The binder covered a largely hydrophobic surface of 4a-hydroxytetrahydrobiopterin dehydratase, formed by one face of a helix, a neighbouring strand and their flanking loops. All structures and binding effects described here were computed rather than measured.

The target sequence was: MRRRSLRPPADSVRPKGWSENSKHGWLEREVEFRDFAAALEFVNRVAEIAEELNHHPDILLHGWNRVRITSWSHDVGDITDRDHALAGRINTLING

The starting design, a 63-residue minibinder, was: GSEPEYVSKAQAEDIMRYFRSKGAKESVENGIYKFTYDTKYIRVDAIYDEKEKTLEHITYFKR

Here is the predicted structure of the unmutated complex.
């Protein structure tokens, strides 16, 4: 488990529940669901959001009920406002 | 795609039942089950190896 940063808190800019990998330049979130059906429905909803925002994350469905979302901006090779927007929309999906 | 991961028999049955309920394309050869699940925006290919009891997924955005 990585410790939180002591410089400007990464959490103050980072979307809630997402980890930031500054070495690789991406935002990442792992979500676990009750069963496979819930995980796959979540994947479908993320895909809808990605299409609406015209910004597509990497989606890894694994462990039968787990989904890892990784988002970064390929044209920049790093995290941008588009990645934060996507993460925020996904958070609304998870929390709402 | 995911790396193959162990799944229980009950989990495999639930996954296969779900794919079948959604009309996923299915093929079986030598105990290897392959499913193709398509929606408007994504495709999920899943491979269940009955002998090894492993499941692997590959998720794509359709373009």
């Amino acid at each position: 488990m990585r410790r939180r940063s002591l410089r400007p808190p990464a959490d103050s800019v980072r979307p809630k529940g997402w980890s930031e990998n500054s070495k690789h330049g991406w935002l990442e979130r792992e979500v676990e669901f009750r069963d496979f059906a819930a995980a796959l429905e979540f994947v479908n909803r993320v895909a809808e959001i990605a299409e609406e925002l015209n910004h597509h994350p990497d989606i890894l469905l694994h462990g039968w009920n787990r989904v890892r979302i990784t988002s970064w901006s390929h044209d920049v090779g790093d995290i941008t406002d588009r990645d934060h927007a996507l993460a925020g929309r996904i958070n609304t999906l998870i929390n709402g | 795609g995911s790396e193959p991961e162990y799944v229980s028999k009950a989990q495999a049955e639930d996954i296969m039942r779900y794919f079948r309920s959604k009309g996923a394309k299915e093929s079986v050869e030598n105990g290897i089950y392959k499913f193709t699940y398509d929606t408007k925006y994504i495709r999920v290919d899943a491979i269940y190896d009955e002998k090894e009891k492993t499941l692997e997924h590959i998720t794509y955005f359709k373009r």

On the target, the helical part of the site ran from Phe36 to Glu51 and the strand from Asp58 to His62, with His56, Pro57, Gly63 and Trp64 in adjoining loops. In each trial, a script mutated the best design so far, the incumbent.

Trial 1, Ile15Ala, shortened a residue of the binder's first helix that lay against target Phe36 and Trp64. In silico, affinity fell far below the incumbent's. Alanine still touched both rings but probably filled the space poorly, and binder Tyr18 lost its contact with target Phe36.

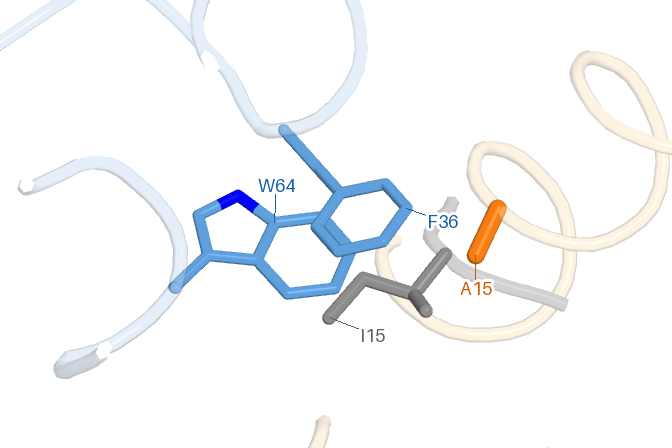
Ile15Ala beside target Phe36 and Trp64, with the old side chain gray, the new one orange and target residues blue. Dashes in these pictures mark polar contacts in a single prediction; some don't hold up in repeat predictions, and the text doesn't count them.

Trial 2, Tyr37Pro, replaced a second-strand residue that rested on target Leu40 and hydrogen-bonded to target Asn44. Predicted affinity came out far behind the incumbent's. The variant could not be placed reliably on the target, perhaps because proline both removed the ring and disrupted the strand.

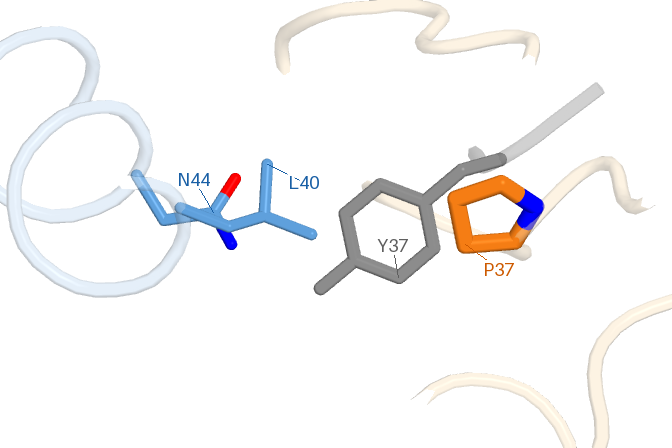
Tyr37Pro with target Leu40 and Asn44.

Trial 3 was Glu5Asn/Ile42Trp. The loop glutamate had hydrogen-bonded to the backbone of target Gly63, while the third-strand isoleucine met target Val43, Asn44 and Ala47. The variant was modelled as a much weaker binder. No dependable binding mode emerged; tryptophan may have crowded the target helix, although neither mutation was tested alone.

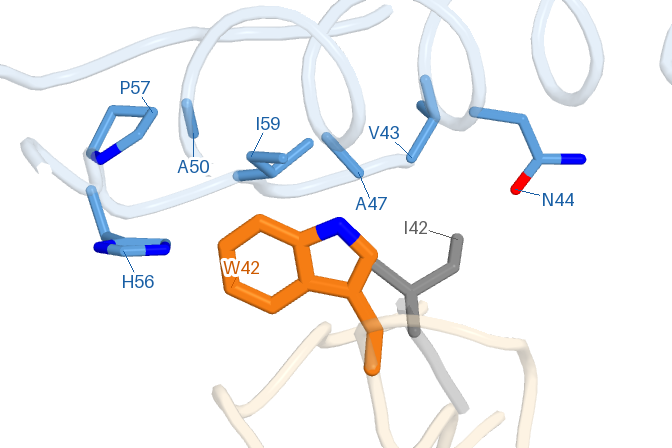
Ile42Trp among target residues including Val43, Asn44 and Ala47.

Trial 4, Phe61Glu, exchanged a fourth-strand ring seated among target Ala47, Ala50, His56, Pro57 and Ile59. The prediction suggested that this rendered the binder far less potent. Glutamate only grazed those residues, presumably giving up hydrophobic packing while bringing charge into a mostly nonpolar pocket.

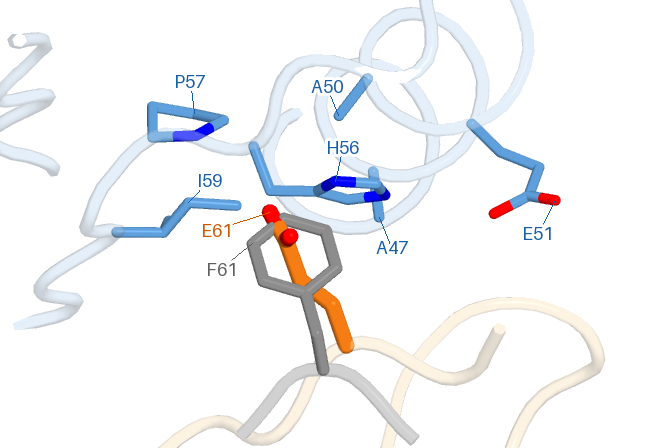
Phe61Glu with target Ala47, Ala50, Glu51, His56, Pro57 and Ile59.

Trial 5, Phe19Met, altered a first-helix contact with target Phe36. Computed affinity seemed about the same, and the starting design remained the incumbent. Methionine reached the same ring, suggesting that a flexible hydrophobic side chain could serve here.

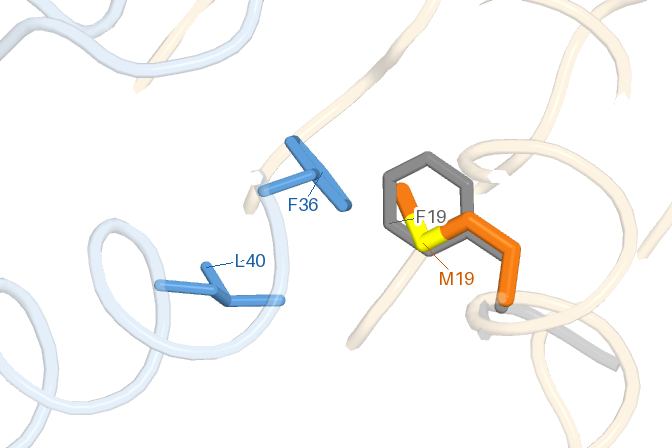
Phe19Met near target Phe36 and Leu40.

Trial 6, Glu5Gln/Ile15Leu, changed the loop residue bonded to target Gly63 and the helix residue touching target Phe36 and Trp64. In silico, affinity declined sharply. The complex was too uncertain to yield contacts, so the loss could not be traced to either conservative mutation.

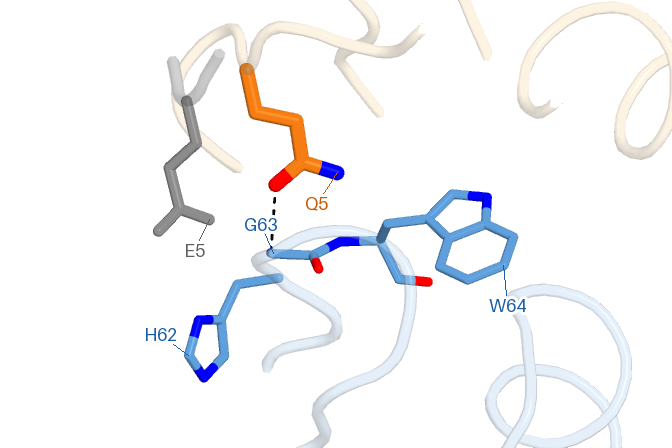
Glu5Gln alongside target His62, Gly63 and Trp64.

Trial 7 combined Ile42Val/Tyr60Glu/Phe61Tyr. Binder Ile42 had lain on the target helix and Phe61 in the pocket by target Pro57, whereas Tyr60, on the fourth strand, had no persistent contact. Predicted affinity came out far ahead, making this variant the incumbent. Binder Tyr61 kept most of the ring's packing and added a hydrogen bond to the backbone of target Pro57. Val42 touched only target Val43, Glu60 remained unengaged, and binder Asp14 gained contacts with target Trp64. The new hydroxyl bond plausibly helped, but the gain belonged to the three mutations together.

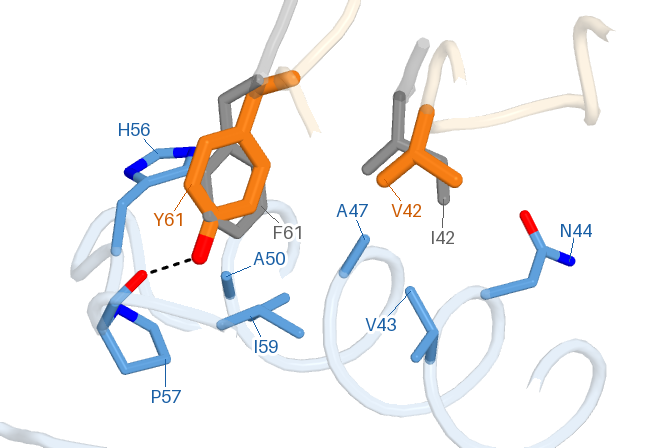
Phe61Tyr and Ile42Val with target residues including Val43, Ala47, Pro57 and Ile59.

Trial 8, Ile15Val, trimmed one carbon from the side chain facing target Phe36 and Trp64. The variant was predicted to be a stronger binder and became the incumbent. Valine retained both contacts, which left the gain unexplained, though its compact branched shape may have fitted more comfortably.

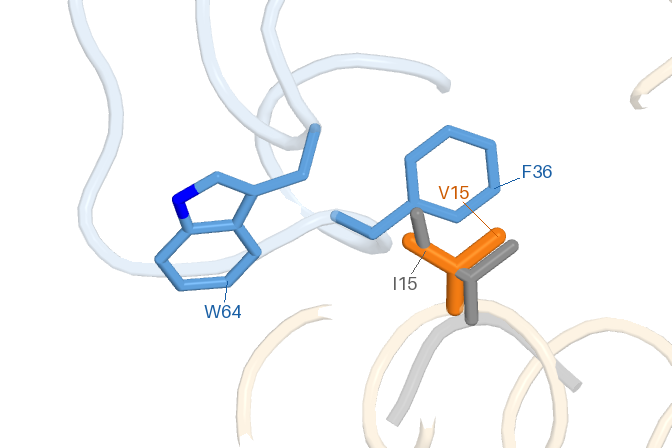
Ile15Val beside target Phe36 and Trp64.

Trial 9 was Lys34Arg/Thr59Val. The second-strand lysine had no lasting target contact, and the fourth-strand threonine merely brushed target Val43, Ile59 and Leu61. By prediction, the pair left the binder about equally potent, and it was not retained. Valine settled against target Ile59 and Leu61 without evident net benefit, while arginine found no partner.

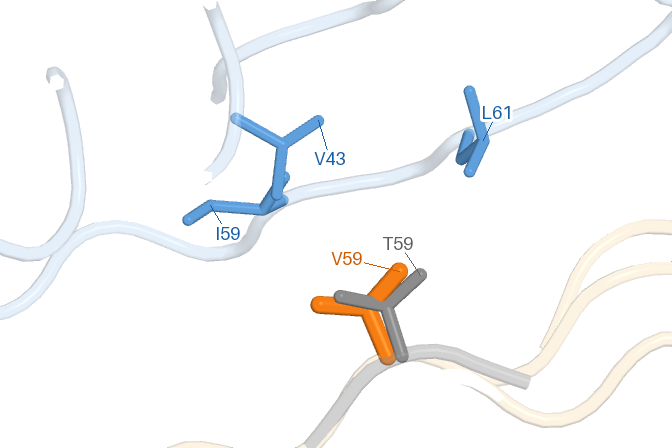
Thr59Val with target Val43, Ile59 and Leu61.

Trial 10, Gly1Trp, enlarged the binder's N-terminal residue, which had skimmed target Leu60. Modelled affinity appeared lower than the incumbent's. Tryptophan made the same marginal contact, offering no clear reason for the decline.

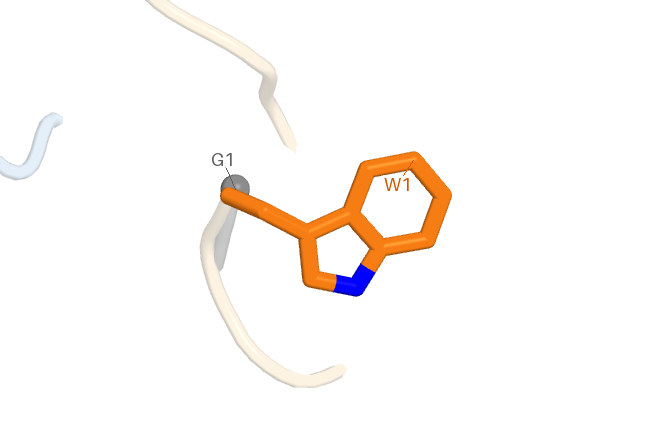
Gly1Trp, with no target residue near enough to draw.

Trial 11, Ile58Ala, shortened a fourth-strand residue lacking any steady target contact. In silico, affinity was on par with the incumbent's, and the mutation was dropped. Alanine likewise stayed out of the interface, consistent with a minor role in binding.

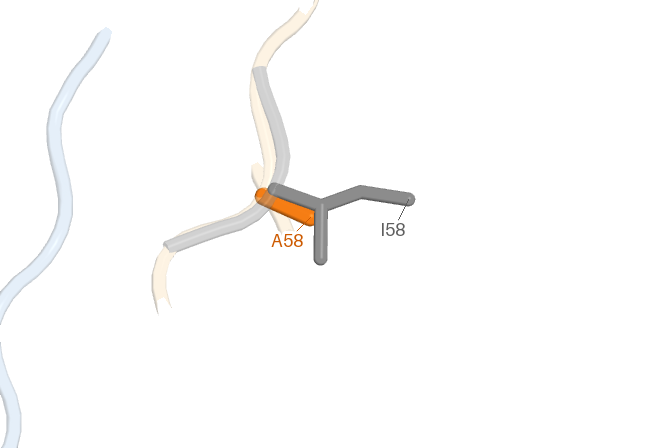
Ile58Ala, with no target residue within drawing range.

Trial 12 was Asn30Asp/Thr59Val/Tyr61Phe. The loop asparagine had no regular partner, the threonine lightly touched the target strand, and the tyrosine was bonded to target Pro57. Computed affinity came out about even, so the incumbent stood. Aspartate remained unengaged, phenylalanine occupied the pocket without the hydrogen bond, and valine packed against target Ile59 and Leu61, possibly offsetting that loss.

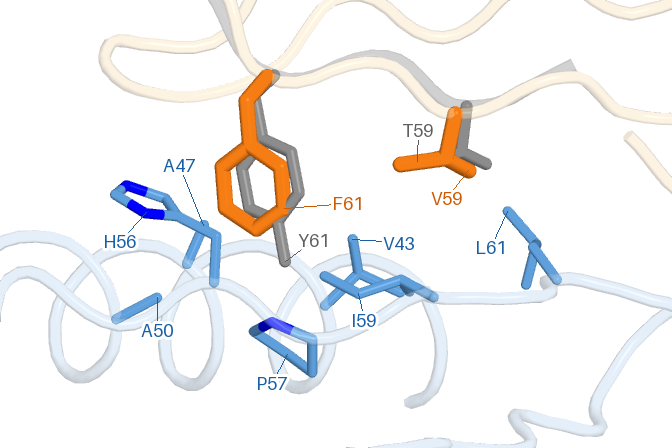
Tyr61Phe and Thr59Val with target residues including Pro57, Ile59 and Leu61.

Trial 13, Glu3Pro/Tyr61Phe, changed the same pocket tyrosine together with a loop residue that had no stable target contact. The variant was modelled as a weaker binder. Proline gained no partner, the bond to target Pro57 disappeared, and binder Tyr41 lost its hold on target Asn44. The missing hydroxyl may have mattered, but an effect of proline could not be excluded.

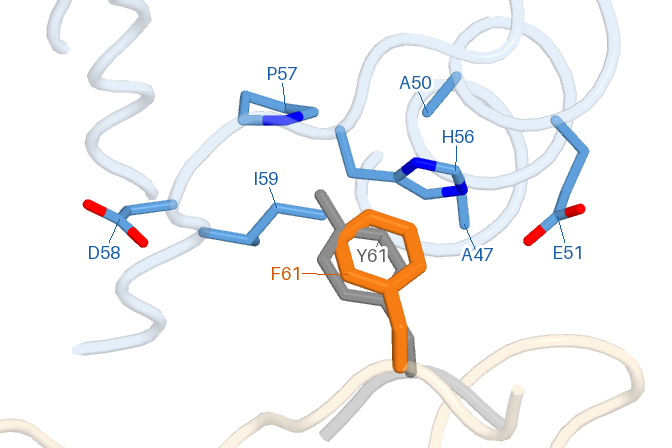
Tyr61Phe among target residues including Ala47, His56, Pro57 and Ile59.

Trial 14, Ala46Thr/Thr59Val, involved a third-strand alanine without steady target contact and the threonine that brushed the target strand. The calculation suggested that the pair made the binder more potent, and both were carried forward. Valine again met target Ile59 and Leu61, and binder Glu5 regained its bond to target Gly63. Because both changes had also appeared in trials without a gain, binder Thr46 may have contributed indirectly, despite not engaging the target.

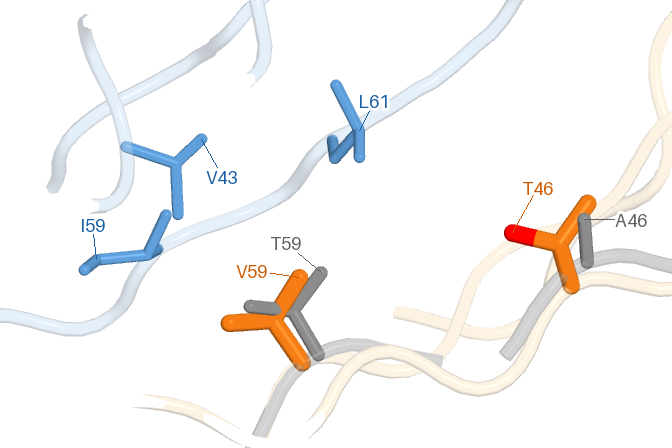
Thr59Val and Ala46Thr with target Val43, Ile59 and Leu61.

Trial 15, Gln11Arg/Asp14Tyr/Val15Pro, altered three first-helix residues touching target Trp64; the aspartate also bonded to the backbone of target Phe36, against which the valine packed. Predicted affinity seemed essentially unchanged, and the incumbent was kept. Arginine and tyrosine both contacted target Trp64, while proline retained only target Phe36. The contacts did not explain why proline, usually disruptive in a helix, was tolerated.

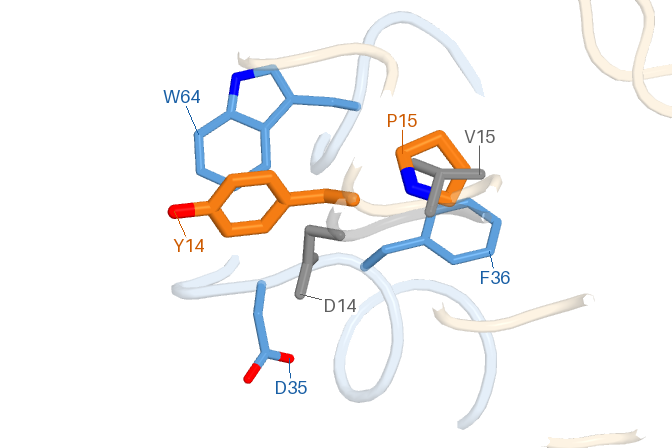
Asp14Tyr and Val15Pro near target Asp35, Phe36 and Trp64.

Trial 16 was Val15Ile/Tyr41Trp. The valine faced target Phe36 and Trp64, and the loop tyrosine lay across target Ala47, Glu48 and Glu51, its backbone bonded to target Asn44. In silico, affinity roughly matched the incumbent's, and neither mutation was adopted. Both replacements preserved these contacts, and tryptophan added packing against target Asn44, perhaps balancing the return to isoleucine.

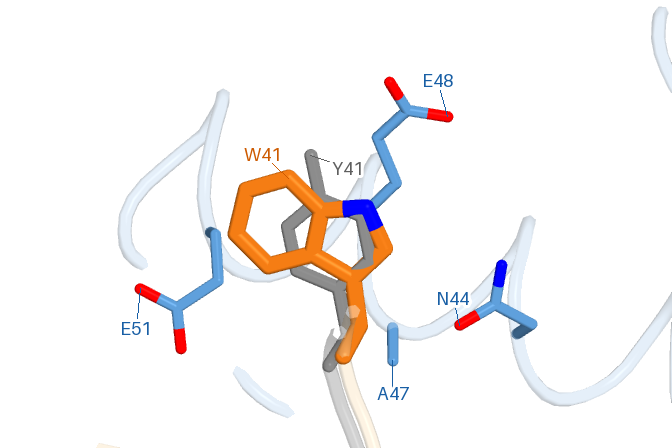
Tyr41Trp with target Asn44, Ala47, Glu48 and Glu51.

Trial 17, Val15Glu, introduced an acid where valine touched target Phe36 and Trp64. Predicted affinity came out behind the incumbent's. Glutamate kept the first contact but lost the second, and its charge probably suited this aromatic patch poorly.

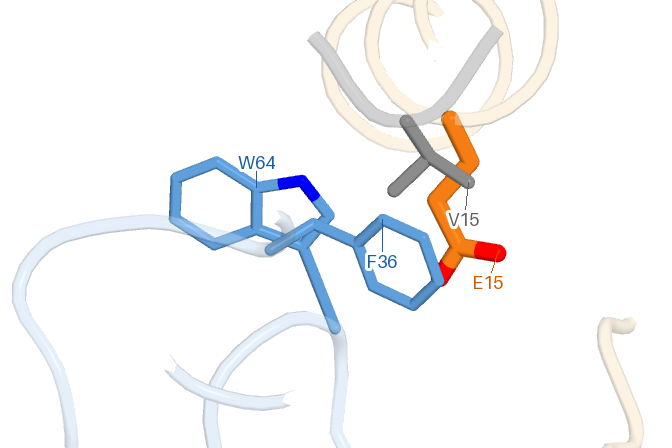
Val15Glu beside target Phe36 and Trp64.

The best design was therefore that of trial 14, carrying Ile15Val/Ile42Val/Ala46Thr/Thr59Val/Tyr60Glu/Phe61Tyr. Its interface was modelled with confidence, and it was predicted to bind far better than the starting design.

Its sequence was: GSEPEYVSKAQAEDVMRYFRSKGAKESVENGIYKFTYDTKYVRVDTIYDEKEKTLEHIVEYKR

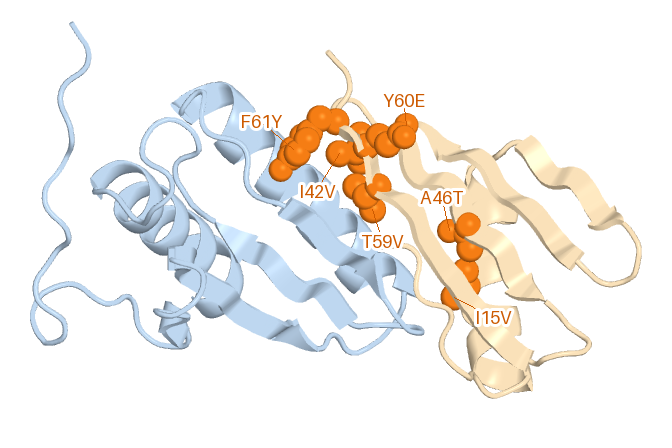
The final complex, with the target pale blue, the binder pale orange and side chains differing from the start as orange spheres.

Overall, the predictions favored closely fitted hydrophobic packing, supplemented by hydrogen bonds to the target backbone. The pocket of target Ala47, His56, Pro57 and Ile59 called for an aromatic ring at binder position 61, preferably a tyrosine able to bond to Pro57. Target Phe36 and Trp64 were best served by valine at binder position 15, supported by residues 11, 14, 18, 55 and 57 and by phenylalanine or methionine at 19. Along the target helix, the favored binder presented Tyr37, an aromatic residue at 41 and the small Val42. Along the target strand and its loop, it presented Val59, beneficial only in company with Thr46, while its Glu5 and His57 bonded to the backbone of target Gly63.

The predictions disfavored glutamate at binder positions 15 and 61, alanine at 15, proline at 37 and tryptophan at the N-terminus. Tryptophan at 42 and leucine at 15 also warranted caution, although each was tested only alongside a mutation of binder Glu5.